# A helical minibinder against Replication protein a3

A phenylalanine one place from the end of the chain was the most distinctive residue of this site on Replication protein a3 from Anaeramoeba flamelloides. Its large, nonpolar ring faced an 82-residue helical minibinder.

Target sequence: MSSATPRINFKYLSEFEGKTIRIVGKVGEKQGNNVILHTTDNGQVIVDRSNNLEKNYQTNNVEVLGVWNNNQLSELTFFNLSDNFDFDTHNQMIDLSMKHKEIFM

Starting binder: DVLRVFEKIKKVFRTHPGEITPEEKMELKDQANELLYLIVQIREAEKSEEDNEEEKKKYRKKIKKIIKKILKFIKKIMKRKQ

Modelled complex:
Amino acid sequence: MSSATPRINFKYLSEFEGKTIRIVGKVGEKQGNNVILHTTDNGQVIVDRSNNLEKNYQTNNVEVLGVWNNNQLSELTFFNLSDNFDFDTHNQMIDLSMKHKEIFM
Amino acid sequence: DVLRVFEKIKKVFRTHPGEITPEEKMELKDQANELLYLIVQIREAEKSEEDNEEEKKKYRKKIKKIIKKILKFIKKIMKRKQ
């Protein structure tokens, strides 16, 4: 099934201001309604979970779909991932997709 | 070769923009995303310590089928005009 929402990591975030994205990372510290997400490329993203408080992350690794704006990711939904999720392969996939933006972005 | 196919898709988008319907463009993007998914699956299988050669063969077969489908589709689009 095709998705219009690009999968990116921390190093490409500056290109996606105001856009809906998917980003993967390890669940970190909670700060009120926010969670720190440690991305697959070792960045840190503040995830605002205010719109989805009744659902908890069930795994250590998640993919968050949200709107990237003003250095904060406003969560729309999330998907639980395996604790053995391969960050390196994921980053390679993102790099490849960014080389072919006309197809994937 | 999957990378060559991605280049061919980009080329047809650039050279035949008026001959591709939005639905056809989305179909090519969907097929490219399937190829990307299969590449990831093969790489994950290659890194695994388990013997999964049959699984990798299955993914490579699917890649070949999708590449053929994409090339056929591109050829159809390119023949459509002058």
């Amino acid at each position: 099934m095709s998705s219009a929402t690009p999968r990116i990591n921390f190093k490409y975030l500056s290109e996606f201001e105001g856009k809906t994205i998917r980003i993967v990372g390890k669940v970190g510290e909670k700060q009120g309604n926010n969670v720190i997400l440690h991305t697959t490329d070792n960045g840190q993203v503040i995830v605002d979970r205010s719109n989805n408080l009744e659902k908890n992350y069930q795994t250590n690794n998640v993919e968050v779909l949200g709107v990237w704006n003003n250095n904060q990711l406003s969560e729309l939904t999330f998907f639980n991932l395996s604790d053995n999720f391969d960050f390196d392969t994921h980053n390679q996939m993102i790099d490849l997709s960014m080389k072919h933006k006309e197809i994937f972005m | 070769d999957v990378l060559r196919v991605f280049e061919k898709i980009k080329k047809v988008f650039r050279t035949h923009p008026g001959e591709i319907t939005p639905e056809e463009k989305m179909e090519l993007k969907d097929q490219a995303n399937e190829l990307l998914y299969l590449i990831v699956q093969i790489r994950e299988a290659e890194k695994s310590e388990e013997d999964n050669e049959e699984e990798k063969k299955k993914y490579r077969k699917k890649i070949k089928k999708i590449i053929k489908k994409i090339l056929k589709f591109i050829k159809k689009i390119m023949k459509r005009k002058q």

All structures and outcomes here were computed, and no experiment supports them.

Initially, binder helix 1 lay against the target's Leu96, His100, Glu102, Ile103 and that phenylalanine, Phe104. Helix 2 ran from Phe104 past target Met93 to Thr89 and Asp86. Each step made substitutions in the baseline, the best design up to that point, and was compared with it.

## Helix 1 and the target's C-terminal end

The first step combined K10R and E34D. Binder Lys10 had hydrogen-bonded to target His100 and packed against Ile103, while Glu34 had no lasting contact. With this pair, the binder was predicted to bind more avidly, and the variant became the baseline. Arg10 kept the hydrogen bond and added a salt bridge to target Glu102, and Asp34 grazed target Arg7. Both offered complementary charge, so either could have helped.

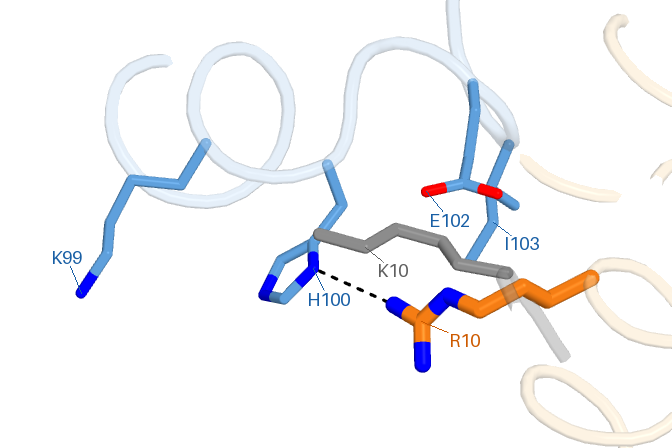
K10R beside target His100, Glu102 and Ile103, with the old side chain in gray, the new one in orange and target residues in blue. These views use one predicted model apiece and draw its polar contacts as dashes; only those that persist from model to model count as bonds in the text.

Next, R10D reversed the charge facing target Glu102, and E27K changed a residue without steady contacts. Predicted affinity was maintained, and the baseline stayed. In a shifted pose, Asp10 still hydrogen-bonded to target His100, but binder positions 10 and 14 lost their salt bridges to Glu102. New packing of binder Leu3 and Phe6 on target Leu96 may have compensated.

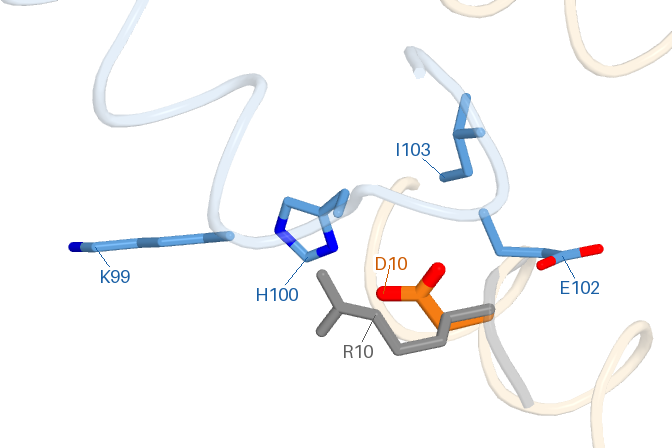
R10D near target His100, Glu102 and Ile103, with the old binder laid onto the new pose.

## Helix 2 across Phe104 and Met93

F13Y, N33R and L36P followed. Binder Phe13 had rested on target Glu102, Asn33 had hydrogen-bonded to the backbone of target Phe104, and Leu36 had packed on that residue and Met93. The variant was computed to be affinity-lowering and was dropped. Tyr13 kept its contact, but Arg33 lost the hydrogen bond and Pro36 left target Met93. Proline lacks the amide hydrogen a helix needs, making it a plausible contributor.

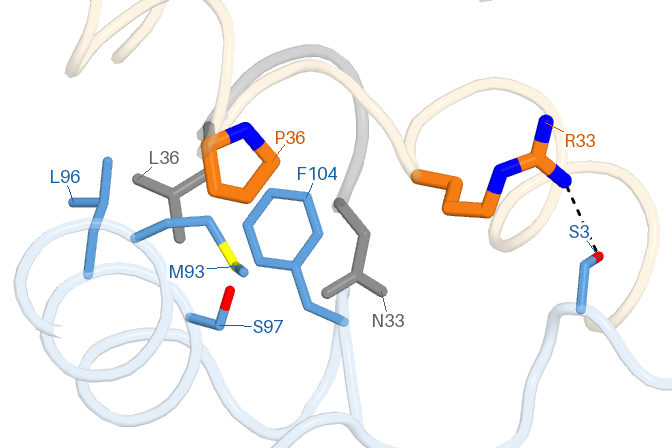
L36P and N33R with target Ser3, Met93, Leu96 and Phe104, the old binder laid onto the new pose.

The next step made D30Y, Y37Q and E44A. Binder Asp30 had touched target Ala4, Tyr37 had packed on target Arg7 and Met93, and Glu44 had hydrogen-bonded to target Thr89, close to the like-charged Asp86. The binder was expected to bind far less avidly, so none was kept. The pose moved and all three replacements barely reached the target, suggesting that support had been lost along much of helix 2.

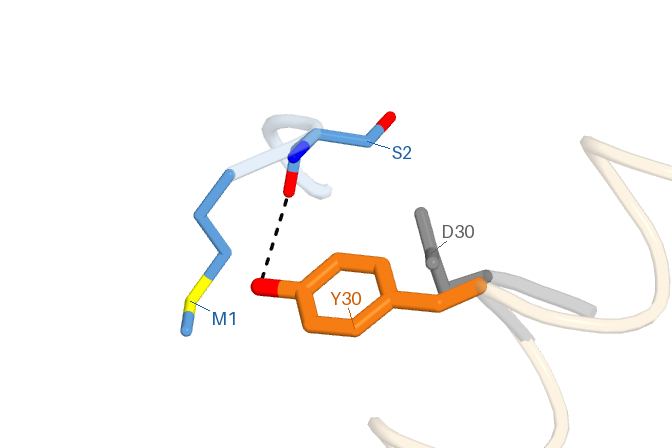
D30Y near target Met1 and Ser2, with the old binder laid onto the new pose.

D34N and L36W replaced the aspartate grazing target Arg7 and the leucine on target Met93 and Phe104. Modelled affinity decreased sharply, and both were discarded. Asn34 had no steady partner. Trp36 reached target Arg7 and hydrogen-bonded to the Met93 backbone, but the pose shifted and binder Lys29 lost its hold on target Phe104. The larger ring may have gained contacts by displacing its neighbors.

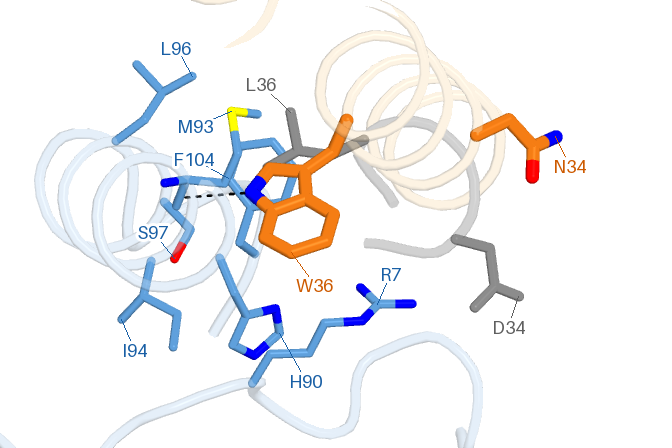
L36W and D34N with target Arg7, Met93 and Phe104.

K29E was then paired with N33R. Binder Lys29 had packed on target Phe104 and Met105 and hydrogen-bonded to the latter's backbone, while Asn33 had bonded to the Phe104 backbone. The pair was predicted to be affinity-lowering and was set aside. The pose shifted, Glu29 turned to target Ser3, and Arg33 approached the positive target Arg7. Lost backbone bonds and charge repulsion were both likely costs.

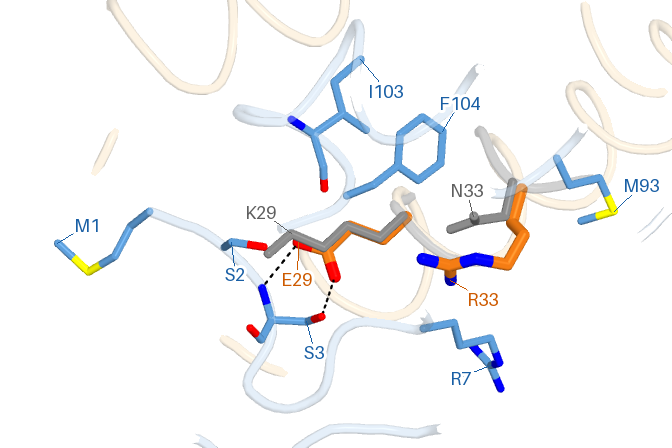
K29E and N33R with target Ser3, Arg7 and Phe104, the old binder laid onto the new pose.

Another step combined I9L, K29A and K47Y. Binder Ile9 and Lys47 had only brushed target Ile103 and Thr89, respectively, whereas Lys29 had lain along the target's last residues. The prediction was for much less avid binding, and the baseline stood. No reliable pose emerged. Shortening Lys29 removed the most contact, though its share of the loss remained uncertain.

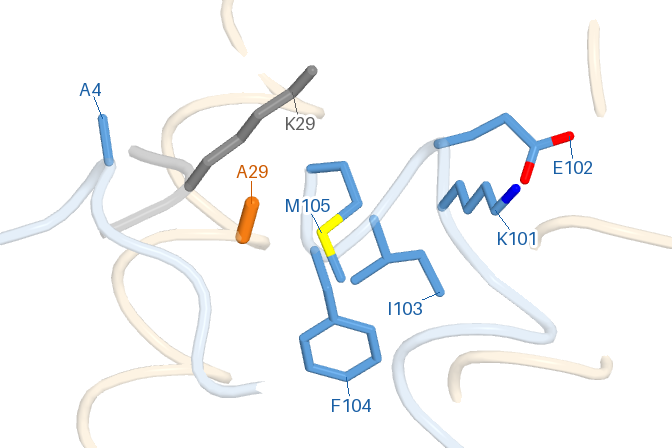
K29A near target Ile103, Phe104 and Met105.

## The surface around Phe85 and His90

Y37F alone removed the hydroxyl from the binder ring that packed on target Arg7 and Met93. Predicted affinity increased, and this became the baseline. Phe37 kept those partners and added target Phe85 and His90. A hydroxyl is costly to bury without a hydrogen bond, so the plain ring probably settled more easily against these aromatic residues.

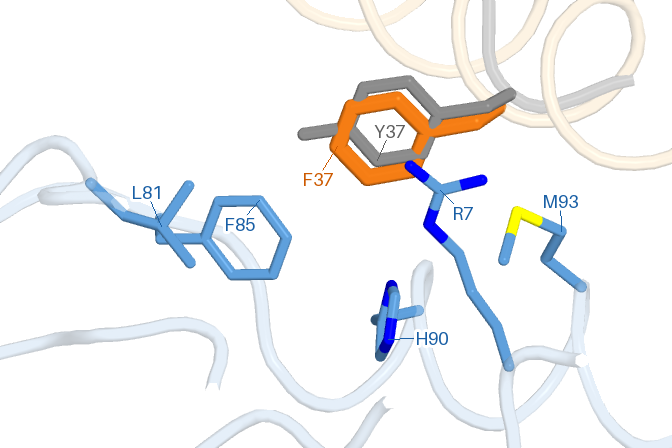
Y37F among target Arg7, Phe85, His90 and Met93.

F6R and F37Y came next. Binder Phe6 had packed on target Ile103 and Phe104, and Phe37 had held the contacts just described. The variant was computed to be strongly affinity-lowering and was rejected. It could not be placed with confidence. Since earlier designs had docked with Tyr37, the likelier cause was the charge that Arg6 brought to a nonpolar patch.

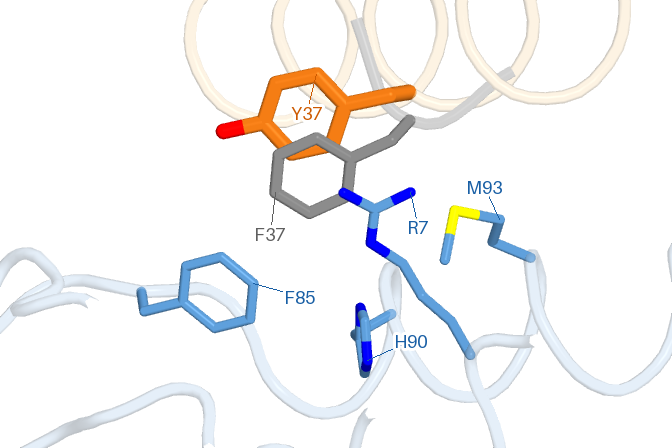
F37Y near target Arg7, Phe85, His90 and Met93.

R10K, M26V and L38A were tested together. Binder Arg10 had engaged target His100, Glu102 and Ile103, Met26 had touched target Ala4, and Leu38 had no steady partner. The binder was expected to bind less avidly, and the baseline was retained. Lys10 kept the salt bridge but lost the His100 hydrogen bond, while Val26 added target Ser3. Ala38 remained out of contact, although its smaller size could have affected the binder's own packing.

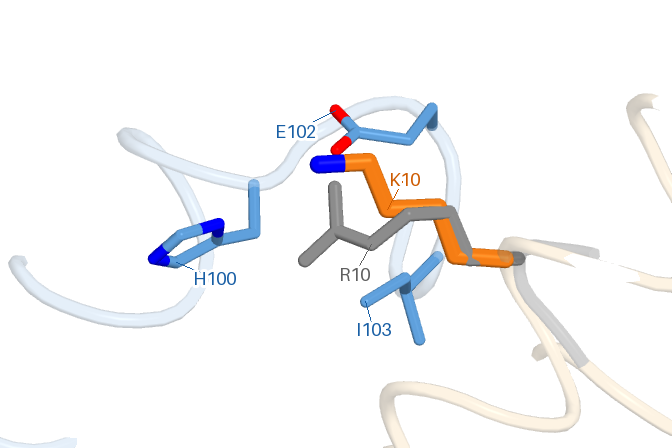
R10K beside target His100, Glu102 and Ile103.

R10Q, E23Y and F37W changed the same arginine, a glutamate grazing target Met1, and the ring against target Phe85 and His90. Modelled affinity decreased, so these too were dropped. Gln10 retained only target Ile103, Tyr23 had no lasting contact, and Trp37 lost target Phe85 and His90. Tryptophan may have been too bulky for that space, but this step did not isolate it.

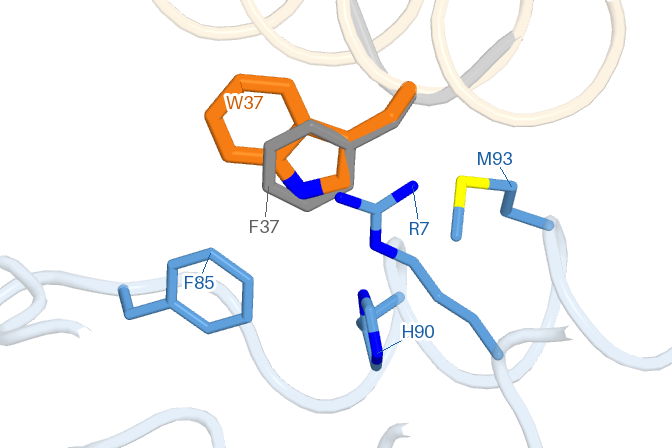
F37W with target Arg7, Phe85, His90 and Met93.

A32Q, N33G and L36Q all lay by target Phe104: binder Ala32 and Leu36 had packed on it, and Asn33 had touched it lightly. The set was predicted to be severely affinity-lowering and was not kept. No dependable pose was found. Polar glutamines probably made a poor cover for the ring, and glycine may have loosened the helix.

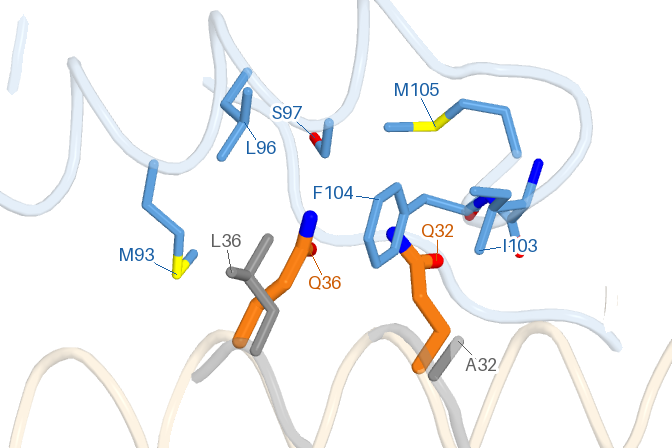
L36Q and A32Q near target Met93, Leu96 and Phe104, with the variant laid onto the earlier design's pose.

The following step made L3F, E44S and I67E. Binder Leu3 and Ile67 had no steady target contacts, while Glu44 had bonded to target Thr89 and sat close to the acidic Asp86. The binder was predicted to bind more avidly, and all three entered the baseline. Ser44 packed on target Asn84, Phe85 and Asp86 and hydrogen-bonded to the Asp86 backbone. Phe3 grazed target Leu96, and Glu67 stayed out of contact. Trading repulsion for a short hydrogen bond was the likeliest explanation, though serine was not tested alone.

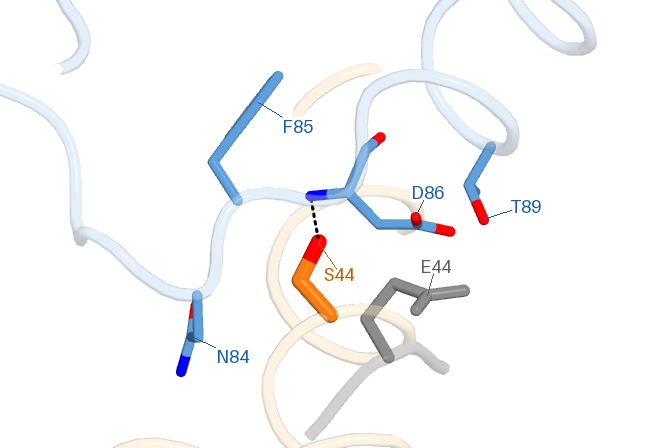
E44S with target Asn84, Phe85, Asp86 and Thr89.

## The target's termini and the Asp86 loop

K25P changed a helix 2 residue that had no lasting target contact. Predicted affinity decreased, and the lysine stayed. Pro25 touched target Met1, but binder Phe13 and Arg14 lost target Glu102. Proline may have disturbed the helix and its fit against helix 1.

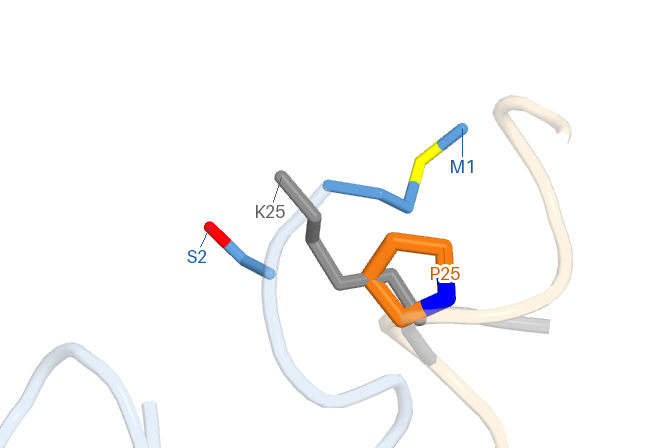
K25P near target Met1 and Ser2.

F13W and V40A enlarged the binder ring on target Glu102 and trimmed the valine packed on target Phe85, Thr89, His90 and Met93. The pair was computed to be affinity-lowering and was discarded. Trp13 added target Ile103, whereas Ala40 kept only Met93. Alanine probably left a gap that the valine's branches had filled.

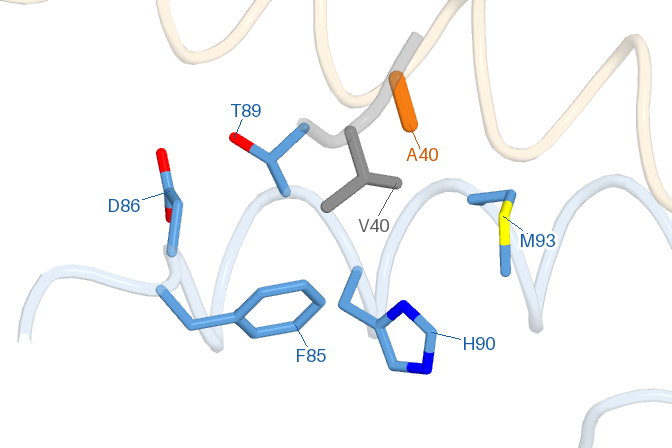
V40A with target Phe85, Thr89, His90 and Met93.

F6M replaced the binder ring resting on target Phe104. The binder was expected to bind much as before, so the baseline was unchanged. Met6 kept that contact and spread onto target Leu96, His100 and Ile103, while binder Arg14 lost its salt bridge. A flexible nonpolar chain apparently served as well as a ring here.

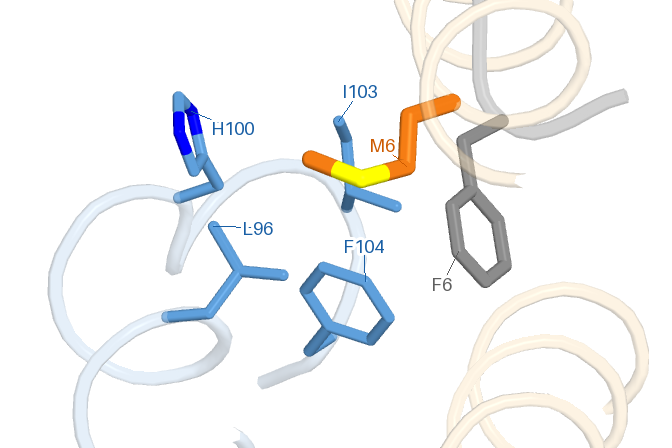
F6M with target Leu96, His100, Ile103 and Phe104.

I9W, P22N and K47H formed the next step. Binder Ile9 had packed on target Ile103, Pro22 had brushed target Met1 and Ser2, and Lys47 had formed a salt bridge with target Asp86. Modelled affinity decreased, and none was adopted. Trp9 gained no new partner, Asn22 packed on Met1, and His47 made only a hydrogen bond to Asp86. Histidine is mostly neutral, so weaker charge pairing may have contributed.

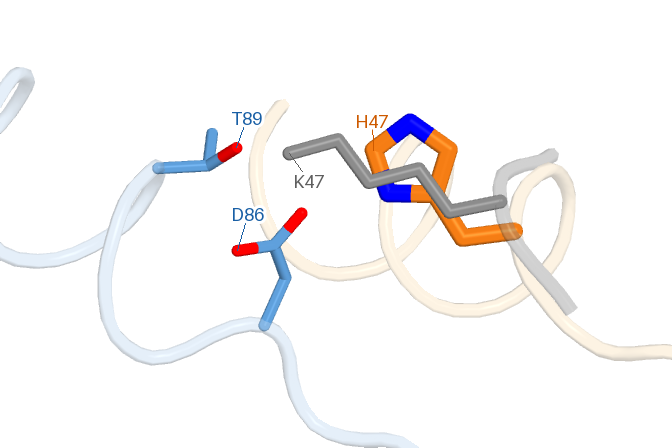
K47H beside target Asp86 and Thr89.

K25F returned to the binder lysine without a steady partner. The variant was predicted to be affinity-preserving, and the baseline remained. Phe25 made no lasting contact either. Its tolerance suggested that proline's earlier cost had come from backbone geometry more than from the lost charge.

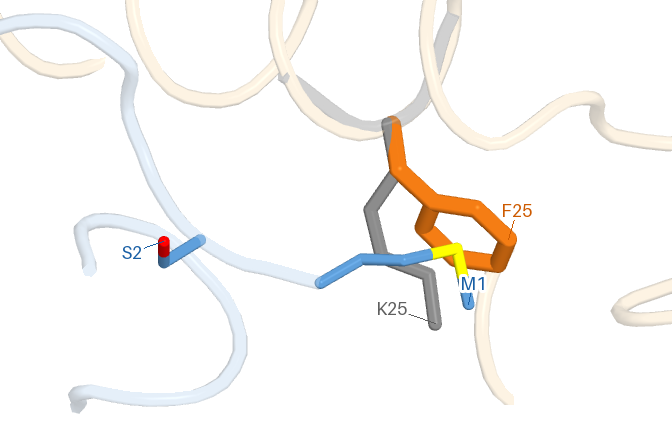
K25F near target Met1 and Ser2.

K29Q replaced the binder lysine lying along target Ile103, Phe104 and Met105. Binding was expected to be about as avid as before, and the substitution was not carried forward. Gln29 preserved that packing and hydrogen-bonded to the target Glu102 backbone. A long side chain seemed sufficient here without a positive charge.

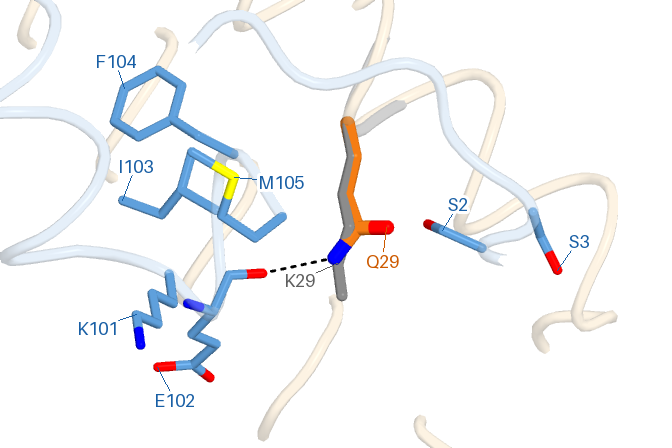
K29Q with target Glu102, Ile103, Phe104 and Met105.

## What the target's surface favored

The best design carried L3F, K10R, E34D, Y37F, E44S and I67E. Its interface was modelled with confidence, and it was predicted to bind far better than the starting binder.

Final binder: DVFRVFEKIRKVFRTHPGEITPEEKMELKDQANDLLFLIVQIRSAEKSEEDNEEEKKKYRKKIKKIEKKILKFIKKIMKRKQ

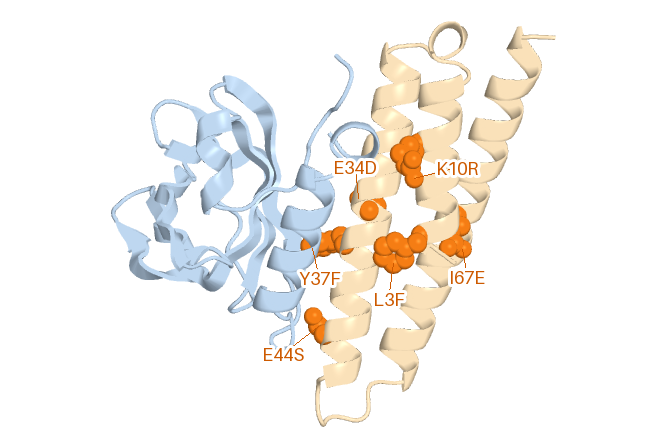
The final complex, with the target in pale blue, the binder in pale orange and side chains that differ from the start as orange spheres.

The predictions favored nonpolar cover for target Phe104: phenylalanine or methionine at binder position 6, alanine at 32 and leucine at 36. Beside them, they favored lysine or glutamine at 29 and Asn33, which bonded to the target backbone. Farther along, binder Phe37 and Val40 fitted against target Phe85 and His90. Phenylalanine at 37 was the only gain isolated by a single substitution.

Around these patches, the favored design placed Ser44 against the backbone of target Asp86, Lys47 by its charge, and Asp34 opposite target Arg7. Binder Arg10 and Arg14 faced target Glu102, although salt bridges there could be lost without a predicted cost.

The predictions argued against proline within helix 2. More tentatively, since these substitutions came in combinations, they disfavored charged or polar groups at binder positions 6, 32 and 36, arginine at 33, alanine or glutamate at 29, tryptophan at 36 or 37, and shrinking Val40.